Biochemist: The target is a bacterial BrnT family toxin: MLEEVNGFDWDEGNSAKCWNRVSKEEIEYLFQQPDILIAPDIQHSENEDRYLAIGISSREKYIFVAFTFRNKQDQILIRPISARYMRDKEVQRYGQRFPKT

The starting minibinder is: MSKLFRFIMNMFDEFVIEAEEGGDAHAYVKQLRRFIEFVEEVRAGFSDEEKKIVEKRMKELEEIAKKLQ

The two are predicted to dock like this:
């Protein structure tokens, strides 16, 4: 049923918001990386089930994607909510958990 | 192991780290509860070995949550 995450849930509600800042290809590439870091979004969304995906893009920059999971027809999909390049304080918090390039 | 299982294991690790950093315990427990509900929804698709690991990690976080409350 849910052995693998099998795609992305893109629609008009989230596509432009994400793709204007980080390309669709970079976002989807991030979720294919074995060293992706997934963290809870405790400080920004008490009323939403949302998580943070963090990794290094093909452009050698840390990117930050807020997302949620969607369960549709027994498939687990990733729904990105927002995406951006990581800021210095976020690199300080999470950066030590990535291999040095 | 499946990609979803790896995501969930990574998430367990991050909840441990967030508890050590200290912060809003109410928000932490609320988000942890939602995460556990998601894990319960999806764990039927995991192998028997993966299910054992998940149960062990869930008990670890339950102990942490008790200390925060």
């Amino acid at each position: 049923m849910l052995e693998e995450v099998n795609g992305f849930d893109w629609d008009e509600g989230n596509s432009a918001k994400c793709w204007n800042r980080v390309s669709k290809e970079e976002i989807e590439y991030l979720f294919q990386q074995p060293d992706i870091l997934i963290a809870p979004d405790i400080q920004h969304s008490e009323n939403e089930d949302r998580y943070l995906a963090i990794g290094i893009s093909s452009r050698e920059k840390y990117i930050f994607v807020a997302f949620t999971f969607r369960n549709k027809q027994d498939q687990i999909l990733i729904r990105p909510i927002s995406a951006r390049y990581m800021r210095d304080k976020e690199v300080q918090r999470y950066g030590q958990r990535f291999p040095k390039t | 192991m499946s990609k979803l299982f790896r995501f969930i294991m990574n998430m367990f690790d991050e909840f441990v780290i967030e508890a050590e950093e200290g912060g809003d315990a109410h928000a932490y427990v609320k988000q942890l509860r939602r995460f556990i509900e998601f894990v319960e929804e999806v764990r039927a698709g995991f192998s028997d070995e993966e299910k054992k690991i998940v149960e062990k990690r869930m008990k670890e976080l339950e102990e942490i949550a008790k200390k925060l409350q």

What is the site like?

Structural biologist: It spans strands and neighboring loops and helices, mixing hydrophobic and polar residues. All structures and binding effects here are computed, not measured.

Biochemist: Is the R6Y+K30S+E41M candidate predicted to bind more strongly?

Structural biologist: No, more weakly. These substitutions remove charges from both binder helices, but neither design has a reliable pose to explain the result. The start remains the template, our best design so far.

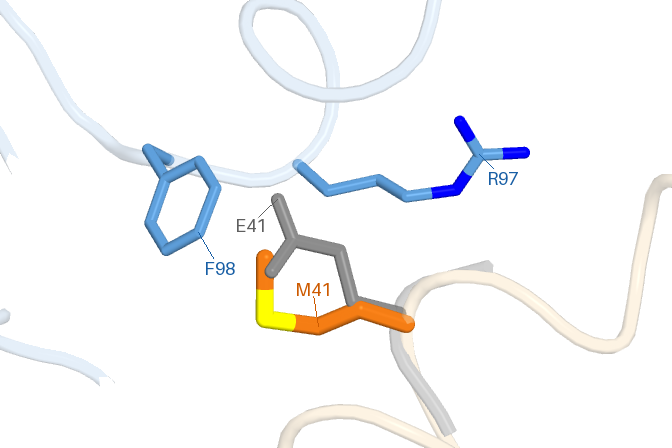
E41M near target Arg97 and Phe98, with the old binder overlaid on the new pose (old side chain gray, new orange, target residues blue). The close-ups each come from a single predicted structure, whose polar contacts are dashed; the discussion ignores those that don't recur across predictions.

Biochemist: Does F35W+F38Y improve recognition of the target?

Structural biologist: No, predicted recognition worsens. Both helix 2 aromatics grow and gain polar groups, but the binder's placement remains too uncertain to interpret.

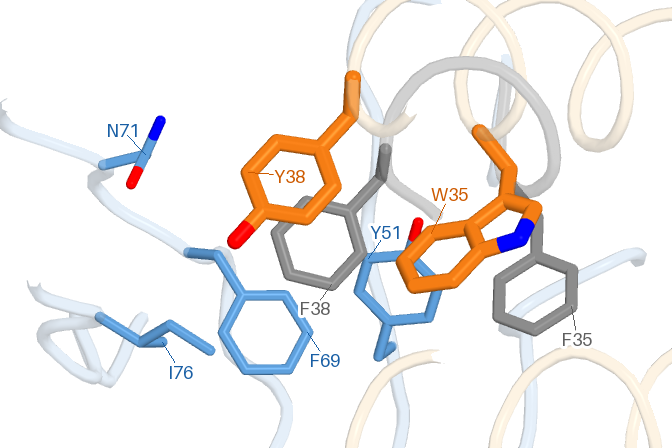
F35W+F38Y near target Tyr51, Phe69 and Ile76.

Biochemist: Might L4K+D24F bind more poorly?

Structural biologist: Yes, poorer binding is expected. Helix 1 gains a charge and a loop gains an aromatic, again without trustworthy contacts.

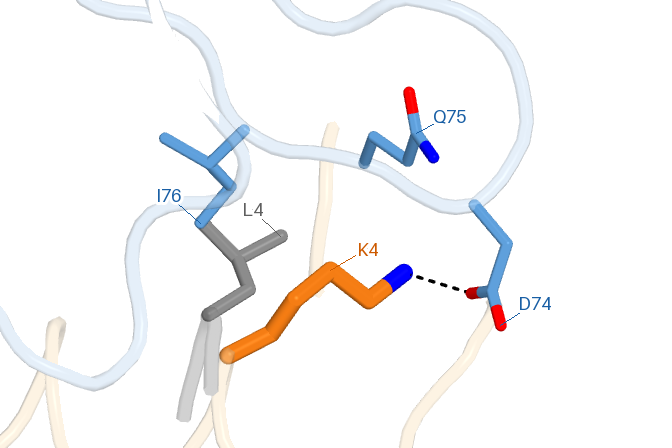
L4K near target Asp74, Gln75 and Ile76, with the old binder overlaid on the new pose.

Biochemist: Does N10S help or hurt?

Structural biologist: It helps predicted binding and enters the template. A credible pose emerges, with Ser10 in helix 1 touching target Ile38 and hydrogen-bonding to its backbone. A short hydroxyl side chain may fit this strand better than asparagine's amide.

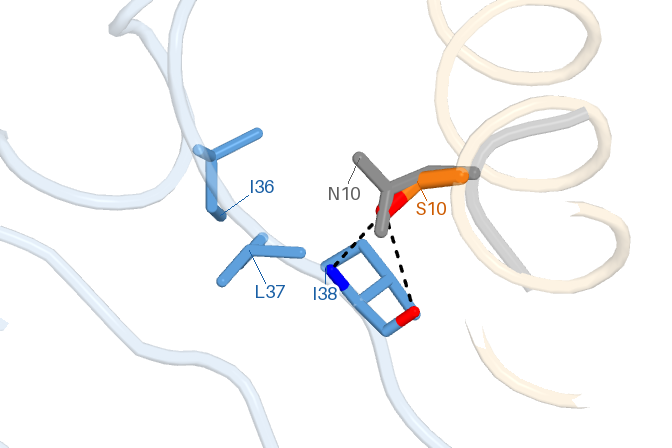
N10S beside target Ile36, Leu37 and Ile38.

Biochemist: Is E14G predicted to strengthen binding?

Structural biologist: Yes, greatly, and it joins the template. In helix 1, Glu14 rests against target Leu37 and Ala39 and forms a salt bridge with Arg97. Glycine only grazes that strand, but binder Leu4 gains target Glu4 and Ile76, and binder Phe7 gains target Val5. Although binder Met11 loses some contacts, removing the side chain probably lets the helix settle better.

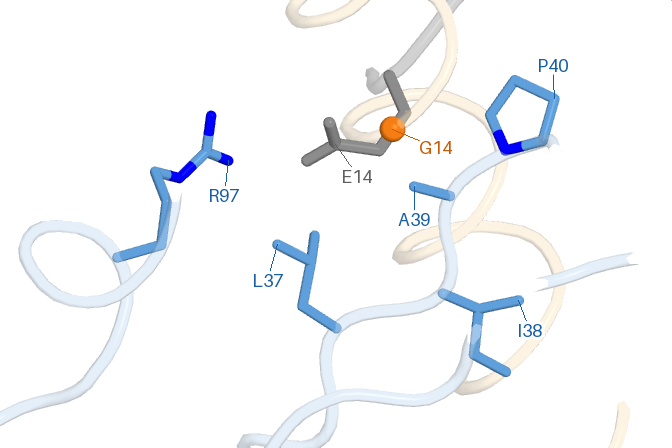
E14G with target Leu37 through Pro40 and Arg97.

Biochemist: Does F15V+F38G improve recognition?

Structural biologist: No, modelled recognition is about the same, so the template stays. Binder position 15 keeps target Pro40 but loses Tyr51, while position 38 loses target Ile76. New helix 2 contacts with target Pro40, Ile42 and Asp49 may compensate.

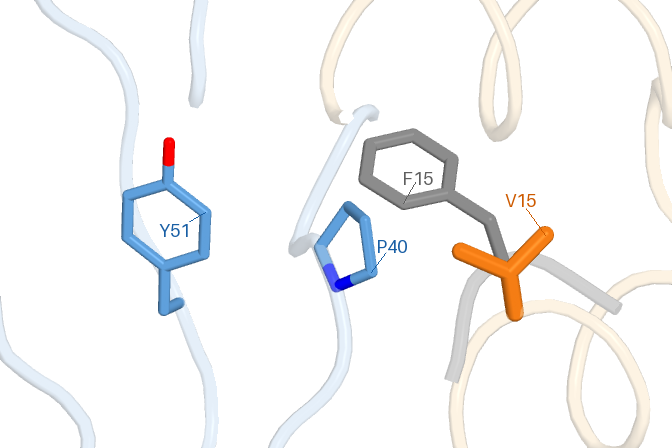
F15V beside target Pro40 and Tyr51.

Biochemist: Might K3E weaken binding?

Structural biologist: Yes, weaker binding is expected. In helix 1, Lys3 touches target Val5 and hydrogen-bonds to Gln32 and, through backbone, Glu4. Glutamate instead pairs with target Arg84 and Arg87 in a different pose, suggesting that charge reversal favors a poorer arrangement.

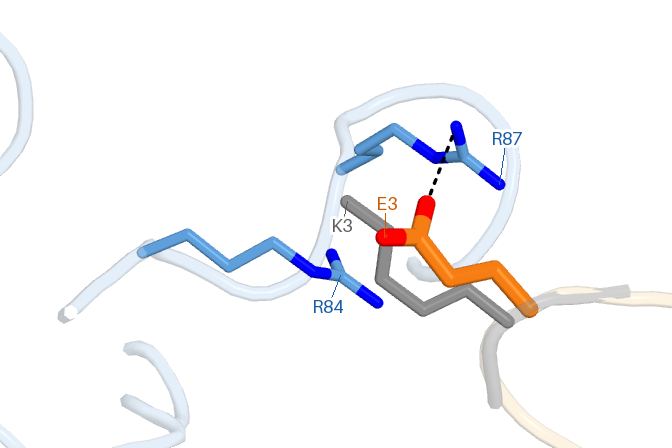
K3E with target Arg84 and Arg87, the old binder overlaid on the new pose.

Biochemist: Does I17E+V42Y help or hurt?

Structural biologist: It hurts predicted binding. Binder Ile17 lies against target Leu37, Tyr94 and Arg97, whereas glutamate offers only a salt bridge to Arg97. Binder position 42 abandons target Leu2 and merely brushes Asn71. Lost hydrophobic packing at either position could be responsible.

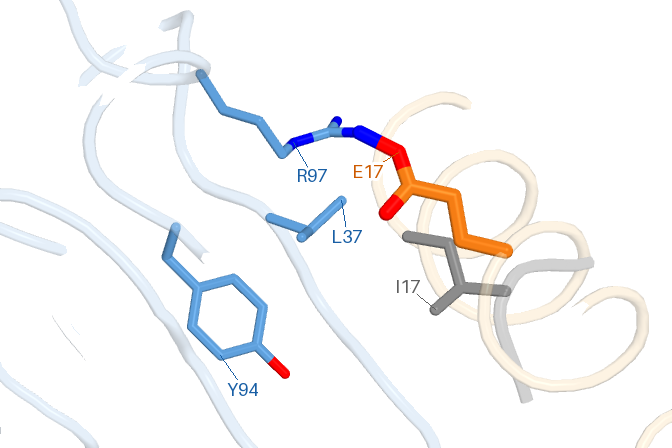
I17E near target Leu37, Tyr94 and Arg97.

Biochemist: Is E18Y+Q31R+V42A predicted to bind more strongly?

Structural biologist: No, more weakly. Binder position 18 loses its salt bridge to target Arg93 and hydrogen bond to Tyr94, and the shorter binder Ala42 loses target Leu2. Binder Arg31 pairs with target Asp49, but the pose shifts, and no single substitution can be blamed.

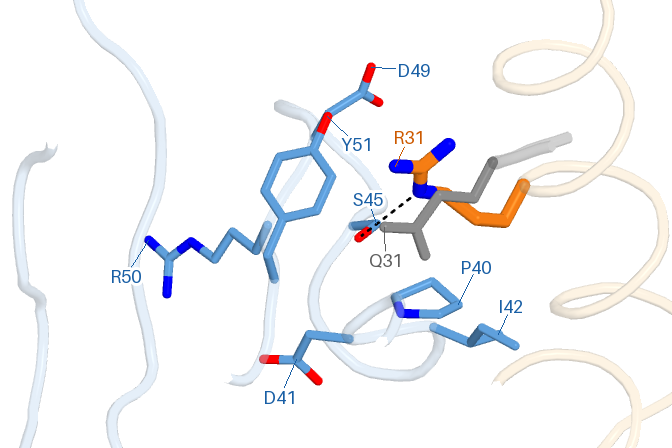
Q31R near target Ile42, Ser45 and Asp49.

Biochemist: Does M1H+Q31M+R33Y confer better recognition?

Structural biologist: Yes, predicted recognition improves, making this the template. In helix 2, Gln31 hydrogen-bonds to target Ser45 and the Arg50 backbone. Methionine gives up those bonds, keeps contact with target Pro40, Ile42 and Ser45, and adds Asp49 and Tyr51. Binder positions 1 and 33 make no lasting contact before or after, though their contribution cannot be excluded.

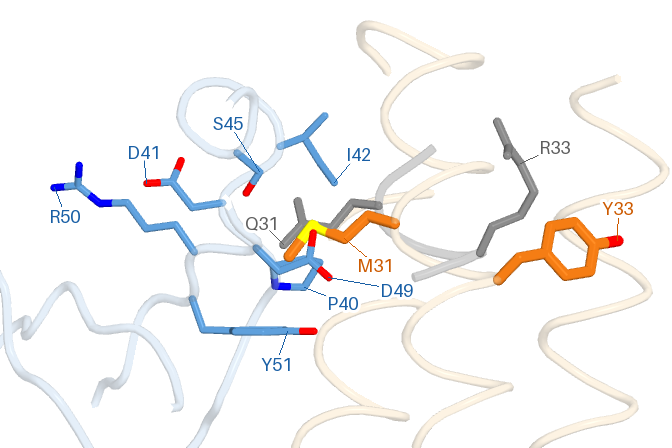
Q31M+R33Y with target Pro40, Ile42, Ser45, Asp49 and Tyr51.

Biochemist: Might the K3L candidate bind more poorly?

Structural biologist: Yes, that is the prediction. Leucine cannot reproduce lysine's hydrogen bond to target Gln32 and only skims Val5. This position may need a side chain that donates hydrogen bonds, which glutamate also lacks.

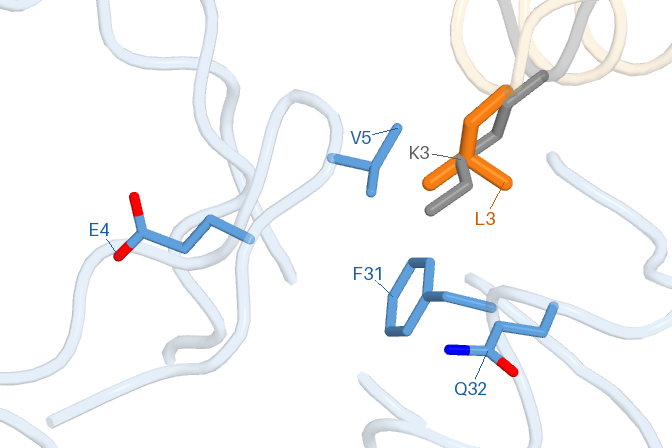
K3L near target Val5, Phe31 and Gln32.

Biochemist: Does G14I+F35K help or hurt?

Structural biologist: It hurts predicted binding badly, leaving no reliable pose. Branched isoleucine may crowd the target strand beside binder Gly14. However, binder Phe35, which lightly touches target Tyr51, also becomes charged, so the cause is uncertain.

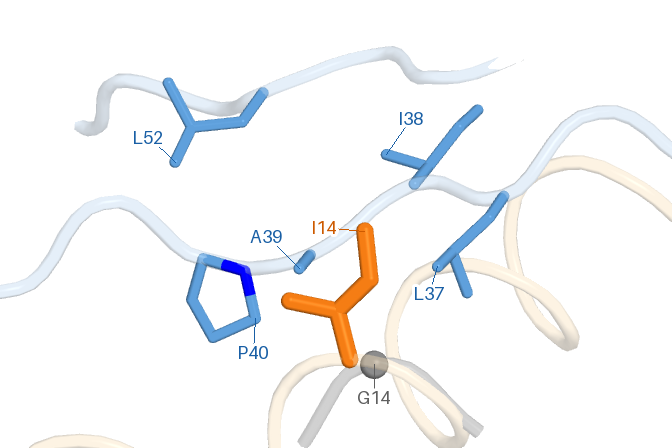
G14I overlaid on the earlier pose, near target Leu37 through Pro40 and Leu52.

Biochemist: Is G14Q predicted to bind more strongly?

Structural biologist: No, far more weakly. Glutamine reaches target Leu37 and Ala39 and hydrogen-bonds to Arg97, yet binder Ser10 loses its bond to the target Ile36 backbone, and binder Phe7 loses target Ile78. As with glutamate, local contacts seem to cost the helix its wider fit.

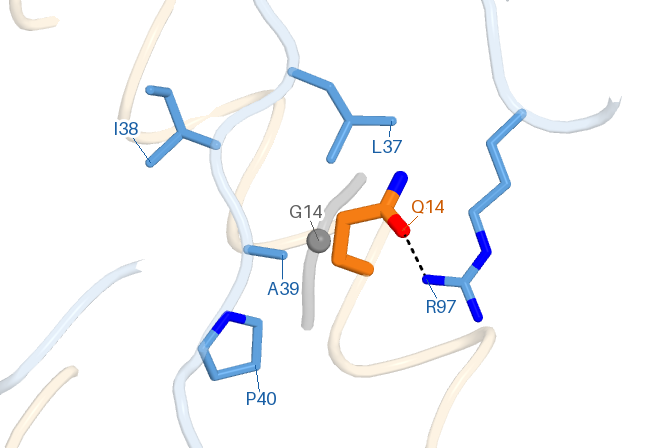
G14Q with target Leu37, Ala39 and Arg97.

Biochemist: Does K3Q+F7M improve recognition?

Structural biologist: Yes, modelled recognition improves, and both enter the template. Binder Gln3 hydrogen-bonds to the target Phe31 backbone instead of Gln32 and regains the backbone bond with Glu4. Binder Met7 keeps target Phe31, Ile38, Phe69 and Ile78, trading Val5 and Ile36 for Phe67. Flexible methionine may suit this hydrophobic pocket, but the two effects are not separated.

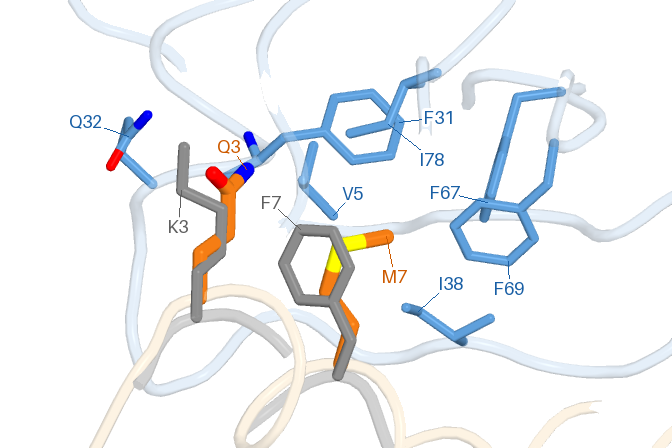
K3Q+F7M with target Phe31, Ile38, Phe67, Phe69 and Ile78.

Biochemist: Might M7I+M31A bind more poorly?

Structural biologist: Yes, much poorer binding is expected. Binder Ile7 retains only target Ile38, while binder Ala31 scarcely reaches target Ile42 and Ser45. Both replacements have less reach than methionine, and either loss of packing could matter.

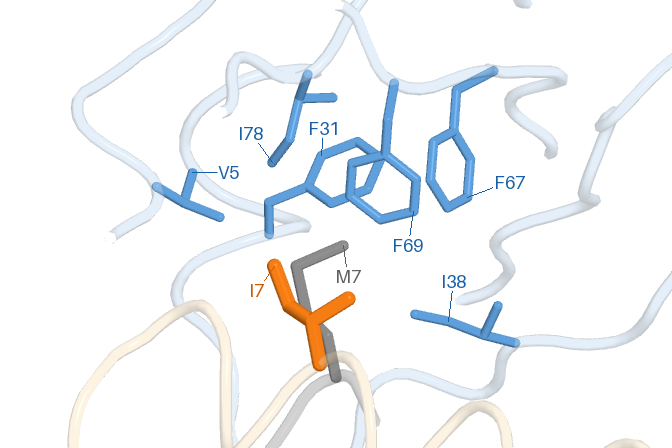
M7I near target Phe31, Ile38, Phe67, Phe69 and Ile78.

Biochemist: Does M31R help or hurt?

Structural biologist: Neither, in the predictions, so the template keeps methionine. Arginine loses target Pro40 but forms a salt bridge with Asp49 and hydrogen bonds to Ser45, Tyr51 and the Arg50 backbone. These polar gains may offset packing lost here and at binder Phe15, Tyr28 and Phe38.

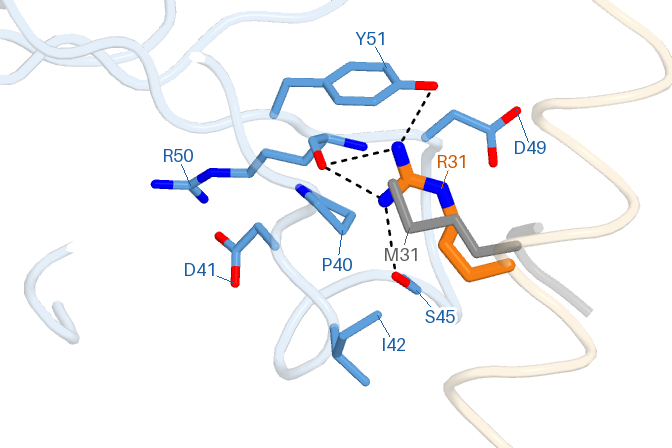
M31R with target Ser45, Asp49, Arg50 and Tyr51.

Biochemist: Which design is best overall?

Structural biologist: The one carrying M1H+K3Q+F7M+N10S+E14G+Q31M+R33Y, with a confidently modelled interface and far better predicted binding than the start: HSQLFRMIMSMFDGFVIEAEEGGDAHAYVKMLYRFIEFVEEVRAGFSDEEKKIVEKRMKELEEIAKKLQ

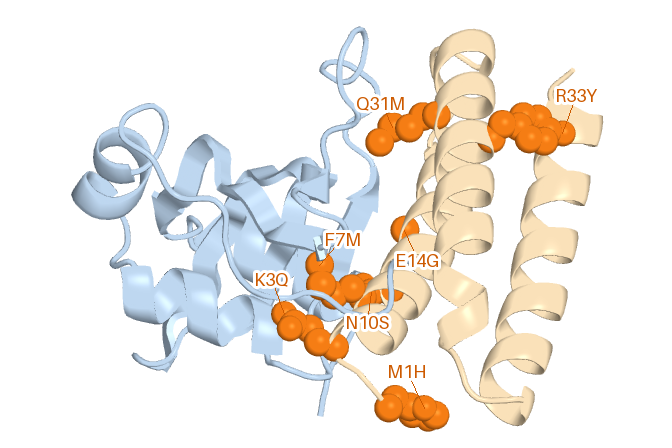
The final complex, with the target pale blue, the binder pale orange and side chains that differ from the start as orange spheres.

Biochemist: What does this target want from a binder?

Structural biologist: The predictions favor a helix lying close along target Ile36 through Pro40. The clearest evidence supports glycine at binder position 14, apparently for clearance, and serine at 10 for hydrogen bonds to the target backbone.

They also favor a hydrogen-bond donor at binder position 3 and, judging from combined substitutions, a long hydrophobic side chain at 7 for the pocket around target Phe31 and Phe69. Binder position 31 accepts methionine or arginine, both long enough to span target Ile42, Asp49 and Tyr51. Binder Met11, Ile17 and Val42 add hydrophobic packing, though their individual importance is unresolved.

The predictions argue against glutamate or leucine at binder position 3, shortening 7 and 31 together, and especially bulk at 14, even when it offers a salt bridge or hydrogen bond.